# Fitting a nanobody to a HicB family antitoxin

The surface this nanobody covers is the side of a helix, where hydrophobic residues sit among glutamates, together with the exposed backbone of a neighbouring strand. It belongs to a type II toxin-antitoxin system HicB family antitoxin from a Candidatus Aenigmatarchaeota archaeon. All structures and outcomes here are computed predictions, and real binding may differ.

Target sequence: MIMQLTAIFKEEKEGGYSAYCSELGVASQGETVEEAKKNLIEACELYIESAKELGMIKDIKEELSTNSVLNGVISVSV

Starting nanobody: QVQLQESGGGLVQPGGSLRLSCAASGFTSSINLGRWYRQAPGEEREFVAFIDKISGNANYADSVKGRFTISRDNGKNTLYLQMNSLKPEDTAVYFCVAAASRSSYSWGQGTQVTVSS

Backbone model:
């Protein structure tokens, strides 16, 4: 089964990138965006396997199928 | 390529607490997930908890929810299991596991936890 998940990437001050999947609460990092993405995919797959071992995969699928992820931009005064 | 060493096991009375530690060395940057398993004599190994190394997101078996807390300190490359409100049925050898991928796991040697009056 293929699941579509959200990845958010952030360039780090010290160099490299962090990546975050909000749906699973999984993070990763890499020297490039491409590396961080590959690492996030591996981490998410491992998370899902671990959730299967705890009997949680039905709950994860139900959670993802009923929730939407929306992204937006806001302006704030500083 | 990752070596794991558990510590903190011992004998404790029912209702007591223990904190297990698992120090990782070697190629620790590859670790994505930390896990704890346990195995009582004559029983199958039971998955207890896992934590995402970077985010700290943690999940637990129903048998330990509310009593056990998995955590990590990435600066020390150490995984923890805080065990509170211990019961005799928690008696087991506890193993830490570091997972880099679905096919790359490293296991510790185990630490004995005994809960008895």
């Amino acid at each position: 089964m293929i699941m579509q998940l959200t990845a958010i990437f952030k360039e780090e001050k010290e160099g490299g990138y962090s990546a975050y999947c909000s749906e699973l609460g999984v993070a990763s990092q890499g020297e490039t965006v491409e590396e961080a993405k590959k690492n996030l995919i591996e981490a998410c797959e491992l998370y899902i396997e671990s959730a299967k071992e705890l009997g949680m995969i039905k709950d994860i699928k139900e959670e993802l199928s009923t929730n939407s992820v929306l992204n937006g931009v806001i302006s704030v005064s500083v | 390529q990752v070596q794991l060493q558990e510590s903190g096991g011992g004998l404790v009375q029912p209702g007591g607490s223990l904190r297990l530690s698992c120090a990782a060395s070697g190629f620790t940057s590859s670790i994505n997930l930390g896990r704890w398993y346990r195995q009582a004599p004559g029983e199958e190994r039971e998955f207890v908890a896992f934590i995402d190394k970077i985010s700290g997101n943690a999940n637990y078996a129903d048998s330990v929810k509310g009593r056990f807390t998995i955590s990590r300190d990435n600066g020390k490359n150490t995984l923890y299991l805080q065990m509170n409100s211990l019961k005799p049925e928690d008696t087991a050898v506890y193993f830490c596991v570091a997972a880099a991928s679905r096919s790359s796991y490293s296991w510790g040697q185990g630490t004995q936890v005994t809960v008895s009056s």

Residues are numbered sequentially along each chain, without an antibody numbering scheme. Every substitution is in the binder, and each variant is built on and compared with the parent, the best design up to that point.

## The helical face

Binder Phe50, in CDR2, lies against the target's Tyr47, Ser50, Ala51 and Leu54. What happens with p.Phe50Ile?

Result: The variant ranks worse, and the model cannot place it with confidence. Isoleucine is also hydrophobic, but probably covers this patch less well than a broad, flat ring.

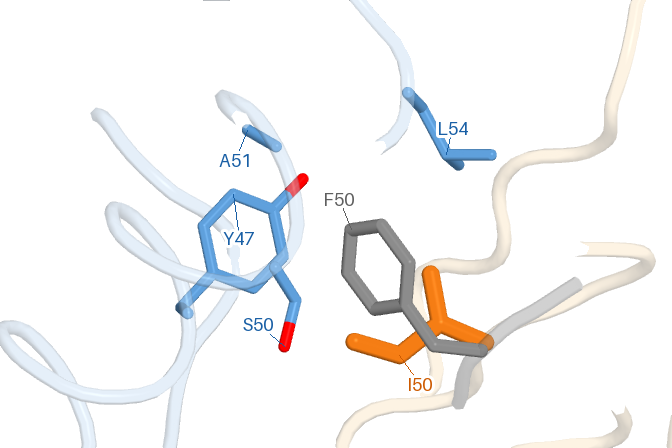
The substitution p.Phe50Ile, overlaid on the parent's pose near target Tyr47, Ser50, Ala51 and Leu54, with the old side chain gray, the new one orange and target residues blue. These views use one predicted model apiece and draw its polar contacts as dashes; the discussion ignores those that don't recur across predictions.

In CDR1, binder Leu33 rests on target Leu46. How does a charged side chain fare here, in p.Leu33Glu?

Result: The predicted gain is large, and this variant becomes the parent. Glu33 still rests on Leu46 and adds a hydrogen bond to target Ser50, suggesting that the site suits a hydrocarbon stem with a polar tip. Binder Phe50 now reaches target Met56, and binder Ser101 meets Glu42. Hydrogen bonds from binder Asn57 and Asn59 to Tyr47, and from binder Tyr105 to Glu49, are lost.

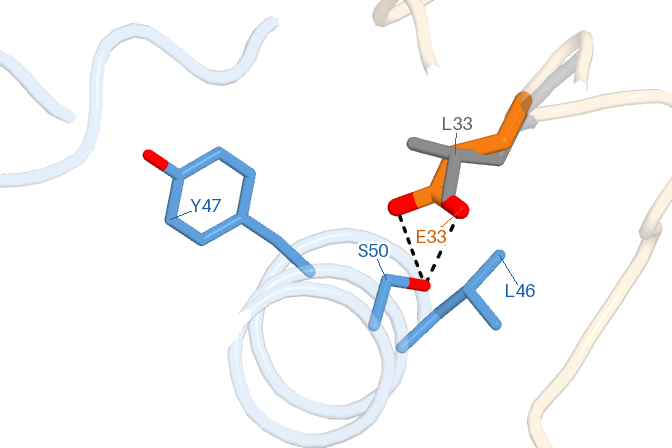
The substitution p.Leu33Glu beside target Leu46, Tyr47 and Ser50.

Binder Glu33 touches target Leu46 and Ser50, while binder Phe50 spans the patch from Tyr47 to Met56. What follows from p.Glu33Asp/p.Phe50Leu?

Result: The pair comes out far behind in the prediction, with no reliable pose. Either the shorter acid or the missing ring could be responsible.

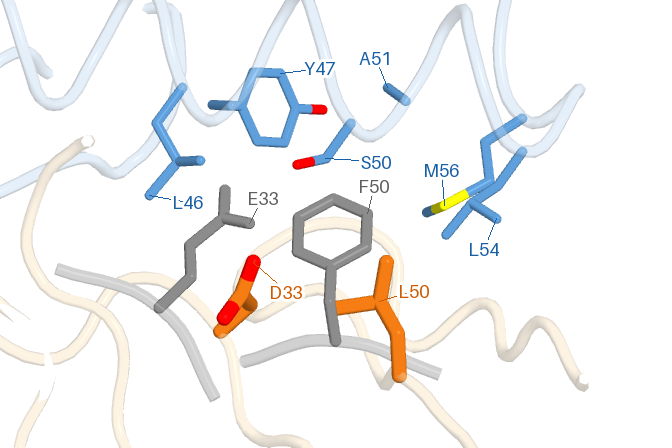
The substitutions p.Glu33Asp/p.Phe50Leu with target Leu46, Tyr47, Ser50, Ala51, Leu54 and Met56.

What does p.Glu33Asp do alone, shortening the side chain that meets target Leu46 and Ser50?

Result: It is predicted to be strongly deleterious, again leaving the placement uncertain. The charge is unchanged, so reach is the likely problem. This substitution could account for the previous loss by itself, leaving the effect of leucine at binder position 50 unknown.

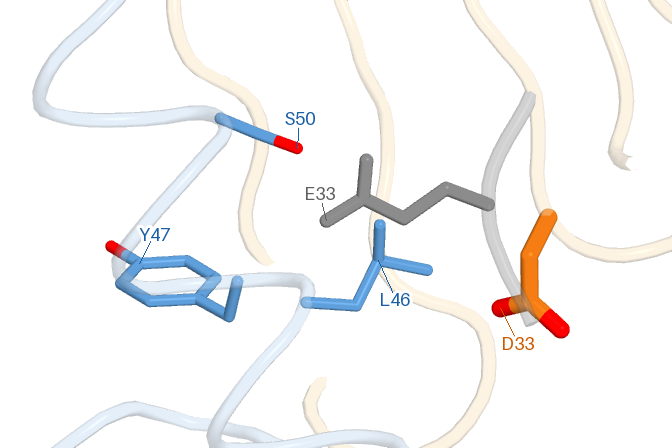
The substitution p.Glu33Asp, overlaid on the parent's pose near target Leu46, Tyr47 and Ser50.

Binder Ala99, in CDR3, also sits against target Leu46. What is the effect of adding a hydroxyl through p.Ala99Ser?

Result: The variant ranks far worse and has no trustworthy pose. A hydroxyl pressed against leucine may give up its water without finding a new hydrogen-bond partner.

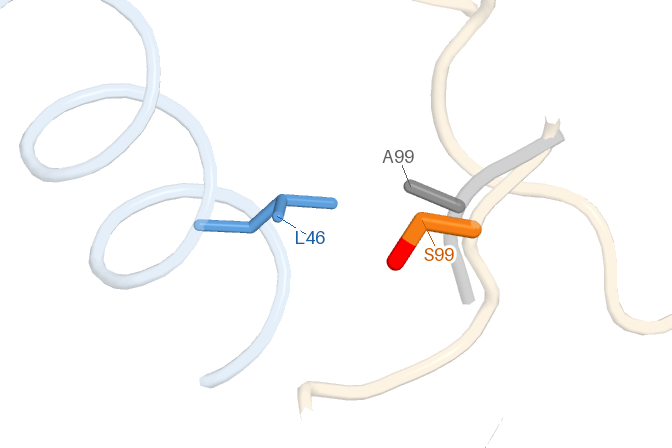
The substitution p.Ala99Ser, overlaid on the parent's pose near target Leu46.

Further along CDR3, binder Ser101 contacts target Glu42. Does the extra methyl group of p.Ser101Thr matter?

Result: It is predicted to be neutral, and the parent keeps serine. Thr101 only grazes Glu42 and Leu46, so this position probably contributes little with either residue.

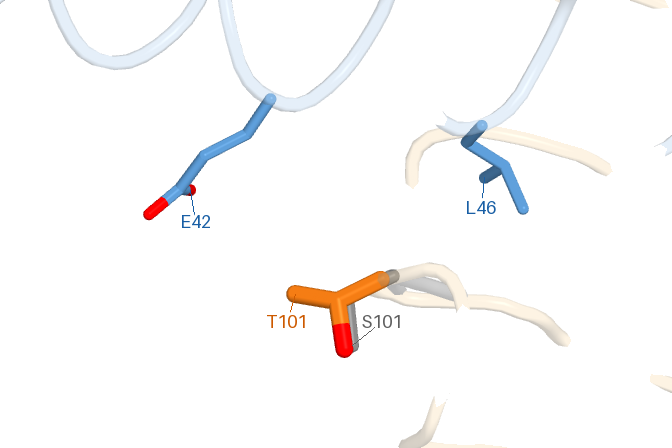
The substitution p.Ser101Thr beside target Glu42 and Leu46.

## The strand edge and the adjoining helix

Binder Asn57, in CDR2, hydrogen-bonds to the backbone of target Leu24. How does a large aromatic residue do in p.Asn57Trp?

Result: The prediction shows a large loss, with no dependable placement. Tryptophan may be too bulky to approach the backbone as the small amide does.

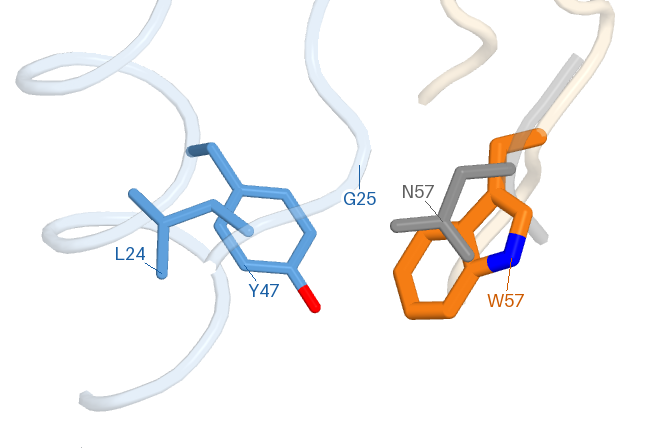
The substitution p.Asn57Trp with target Leu24, Gly25 and Tyr47.

Binder Asp52, also in CDR2, lies against target Val26 and hydrogen-bonds to the backbone of Ala27. What comes of removing its charge with p.Asp52Asn?

Result: The modelled interaction gets stronger, and Asn52 is carried forward. The contacts are the same, so they do not explain the gain. A neutral amide may be easier to bury than a carboxylate of similar shape, and it can both donate and accept hydrogen bonds.

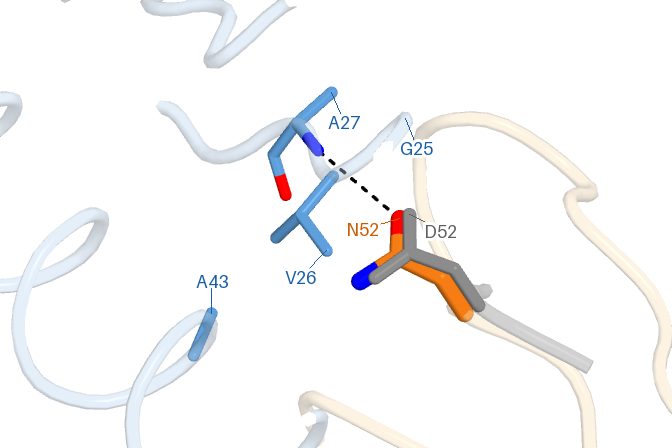
The substitution p.Asp52Asn beside target Gly25, Val26, Ala27 and Ala43.

Binder Asn52 now holds those contacts with target Val26 and Ala27. What about a long, positive side chain, as in p.Asn52Arg?

Result: This variant falls far behind in the prediction. Arg52 instead bonds to the backbone of target Leu24 and Gly25 and leans on Tyr47, while binder Ser55 and Asn57 lose their bonds to that same backbone. Arginine seems to overshoot the site and displace its neighbours.

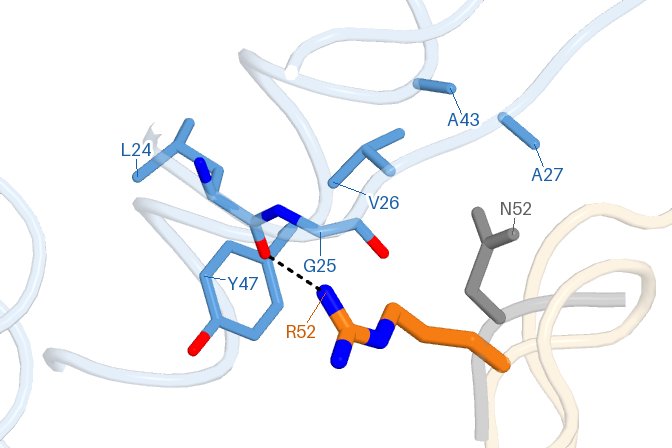
The substitution p.Asn52Arg with target Leu24, Gly25, Val26, Ala27 and Tyr47.

Back on the helix, binder Glu33 bridges target Leu46 and Ser50. How does p.Glu33Tyr compare?

Result: It ranks much worse, and no convincing pose emerges. Tyrosine has a polar tip, but on a bulky, rigid ring. Taken with leucine and aspartate, this suggests that the site needs length, flexibility and a hydrogen-bonding end together.

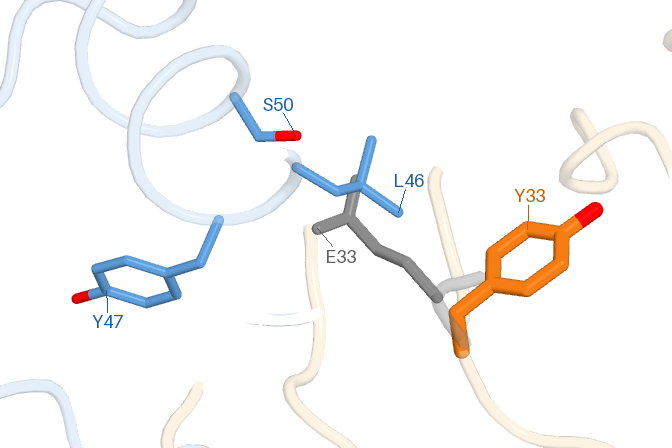
The substitution p.Glu33Tyr, overlaid on the parent's pose near target Leu46, Tyr47 and Ser50.

Binder Phe50 covers the target's Tyr47 patch, and binder Ile54 lies along Ala27, Ser28 and Gln29 of the strand. What happens when both become more polar in p.Phe50His/p.Ile54Thr?

Result: A large loss is predicted, and the binder's position is uncertain. Both substitutions remove hydrophobic surface, a plausible cause, but their effects cannot be separated.

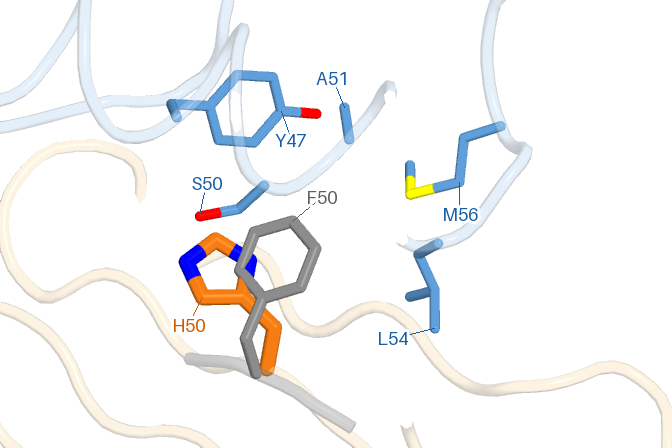
The substitution p.Phe50His, overlaid on the parent's pose near target Tyr47, Ser50, Ala51, Leu54 and Met56.

Binder Ser55, in CDR2, hydrogen-bonds to the backbone of target Gly25 and touches Val26. What does p.Ser55Glu bring?

Result: The modelled interaction gets weaker. Glu55 finds no stable partner on the target, and binder Asn52 loses hold of Val26 and Ala27. The longer side chain probably keeps the loop from sitting close to the strand.

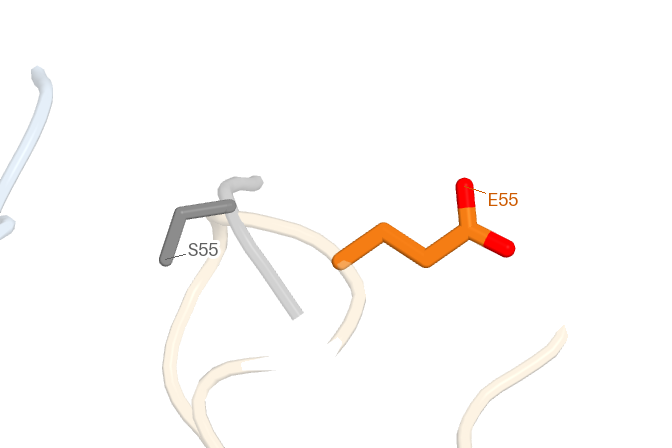
The substitution p.Ser55Glu, with the parent overlaid on the variant's pose and no target residue near enough to draw.

And if that serine, next to target Gly25 and Val26, becomes aromatic through p.Ser55Tyr?

Result: The substitution is predicted to be strongly deleterious. Tyr55 reaches target Tyr20 and Ala27, but binder Asn52 again loses its strand contacts, and binder Asn57 loses its bond to Leu24. Both replacements suggest that serine's small size lets its neighbours reach the backbone.

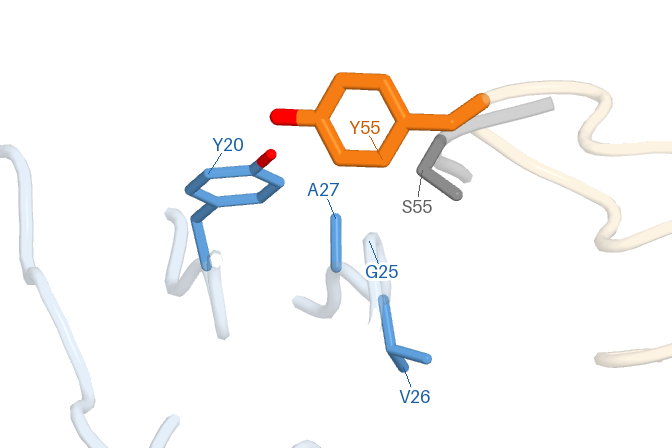
The substitution p.Ser55Tyr with target Tyr20, Gly25, Val26 and Ala27.

Binder Asn59, at the end of CDR2, rests against target Met56. How does the branched side chain of p.Asn59Thr fare?

Result: The variant comes out far behind in the prediction. Thr59 still touches Met56, so the local contact does not explain the loss. Elsewhere, binder Ser29, Asn52 and Tyr105 gain contacts with target Gln29, Gly25 and Leu46, respectively. Binder Asn32 and the framework residues Tyr37 and Phe47 lose theirs with Ala43, Glu53 and Ser50. The whole binder may have shifted on the helix.

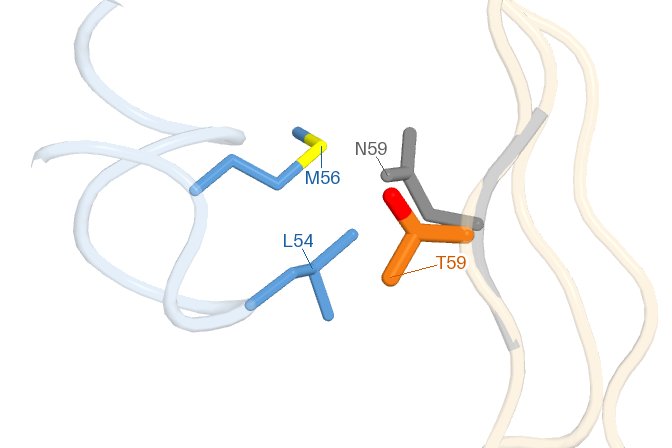
The substitution p.Asn59Thr near target Leu54 and Met56, with the parent overlaid on the variant's pose.

## The glutamates along the helix

Binder Tyr105, in CDR3, only brushes target Leu46. What does a positive charge do here, in p.Tyr105Arg?

Result: The variant ranks about the same, so tyrosine stays. Arg105 forms salt bridges with target Glu49 and Glu53, but exposed ion pairs may only just repay the cost of shedding water and restraining a flexible side chain.

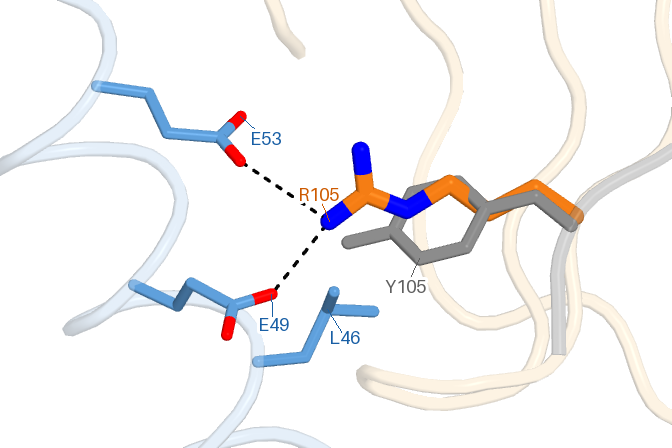
The substitution p.Tyr105Arg beside target Leu46, Glu49 and Glu53.

In CDR1, binder Asn32 touches target Ala43, while binder Arg35 hydrogen-bonds to Ser50 and forms a salt bridge with Glu53. What is the effect of p.Asn32Ile/p.Arg35His?

Result: The pair is predicted to be neutral and is not carried forward. Ile32 contacts both Ala43 and Leu46, whereas His35 merely skims Ser50. Binder Glu33 gains a bond to the backbone of target Tyr47, but binder Phe50, Asn52 and Ser101 lose links to Met56, Ala27 and Glu42. Gains and losses may cancel, though neither substitution is tested alone.

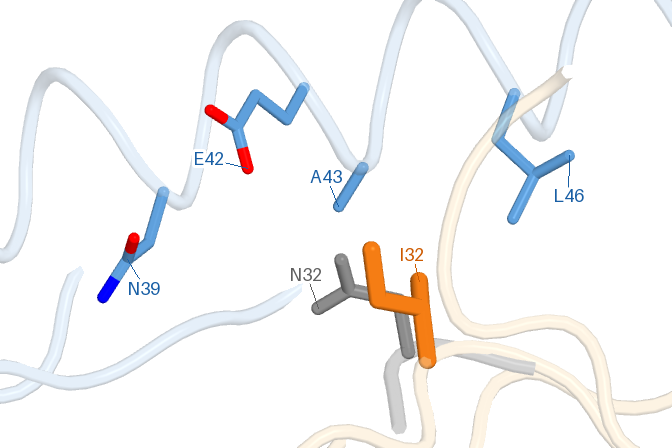
The substitution p.Asn32Ile with target Asn39, Glu42, Ala43 and Leu46.

Binder Asn32 sits by target Ala43, and binder Arg102, in CDR3, lies across Glu45, Leu46 and Glu49 with a salt bridge to Glu45. What happens when a positive charge moves between the loops in p.Asn32Lys/p.Arg102Leu?

Result: The variant comes out ahead in the prediction and becomes the parent. Lys32 runs along target Asn39, Ala43 and Leu46 and forms a salt bridge with Glu42. Leu102 covers the same residues as the arginine, without its salt bridge. Binder Arg35 switches from Glu53 to Glu49, and binder Tyr105 settles on Leu46 and bonds to Glu49. Fuller packing around Leu46 may explain the gain, but neither substitution can be credited alone.

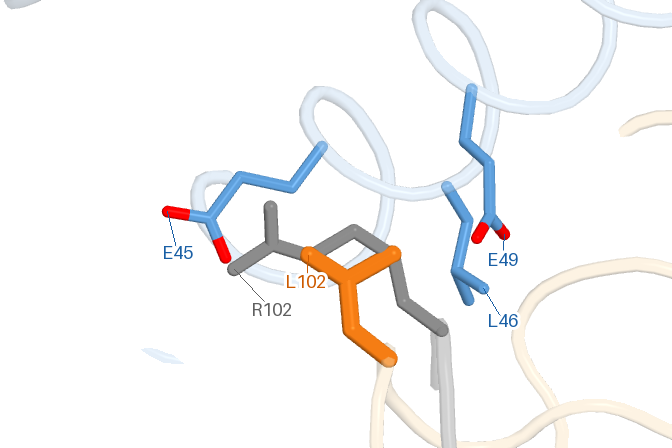
The substitution p.Arg102Leu beside target Glu45, Leu46 and Glu49.

## What this target wants

The best design carries p.Asn32Lys/p.Leu33Glu/p.Asp52Asn/p.Arg102Leu. It ranks far better than the starting nanobody, and its interface is predicted with confidence.

Final sequence: QVQLQESGGGLVQPGGSLRLSCAASGFTSSIKEGRWYRQAPGEEREFVAFINKISGNANYADSVKGRFTISRDNGKNTLYLQMNSLKPEDTAVYFCVAAASLSSYSWGQGTQVTVSS

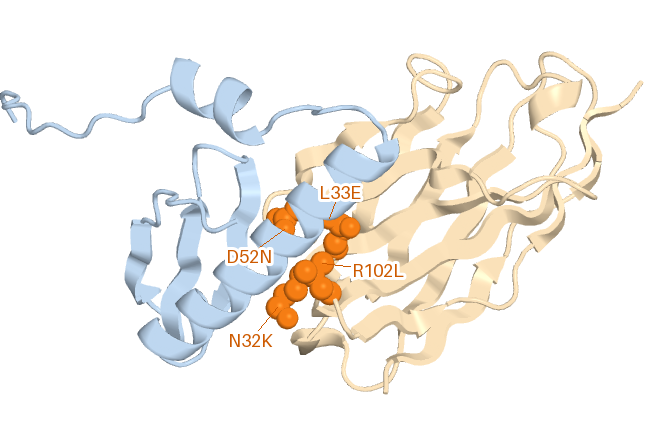
The whole final complex, with the target pale blue, the binder pale orange and the side chains that differ from the start as orange spheres.

On the helix, the predictions favor close packing around target Leu46, with a small nonpolar residue at binder position 99 and glutamate at 33, long enough to bond to target Ser50. They favor phenylalanine at binder position 50 over the Tyr47 patch. Framework Phe47 and Tyr37 of the binder extend the interface to target Leu54 and Glu53, though neither is varied.

Along the strand, the predictions favor compact, neutral hydrogen-bonding residues: binder Asn52, Ser55 and Asn57, all engaging the target's backbone. Binder Asn59 is preferred to threonine beside target Met56. Among the glutamates, binder Lys32 and Leu102 are favored as a pair, while positions 101 and 105 tolerate the replacements tried.

The predictions argue against a shorter or aromatic residue at binder position 33, losing the phenyl ring at 50, a hydroxyl at 99, and long or bulky side chains at 52, 55 and 57. Additional salt bridges alone need not bring a predicted gain, even on this acidic surface.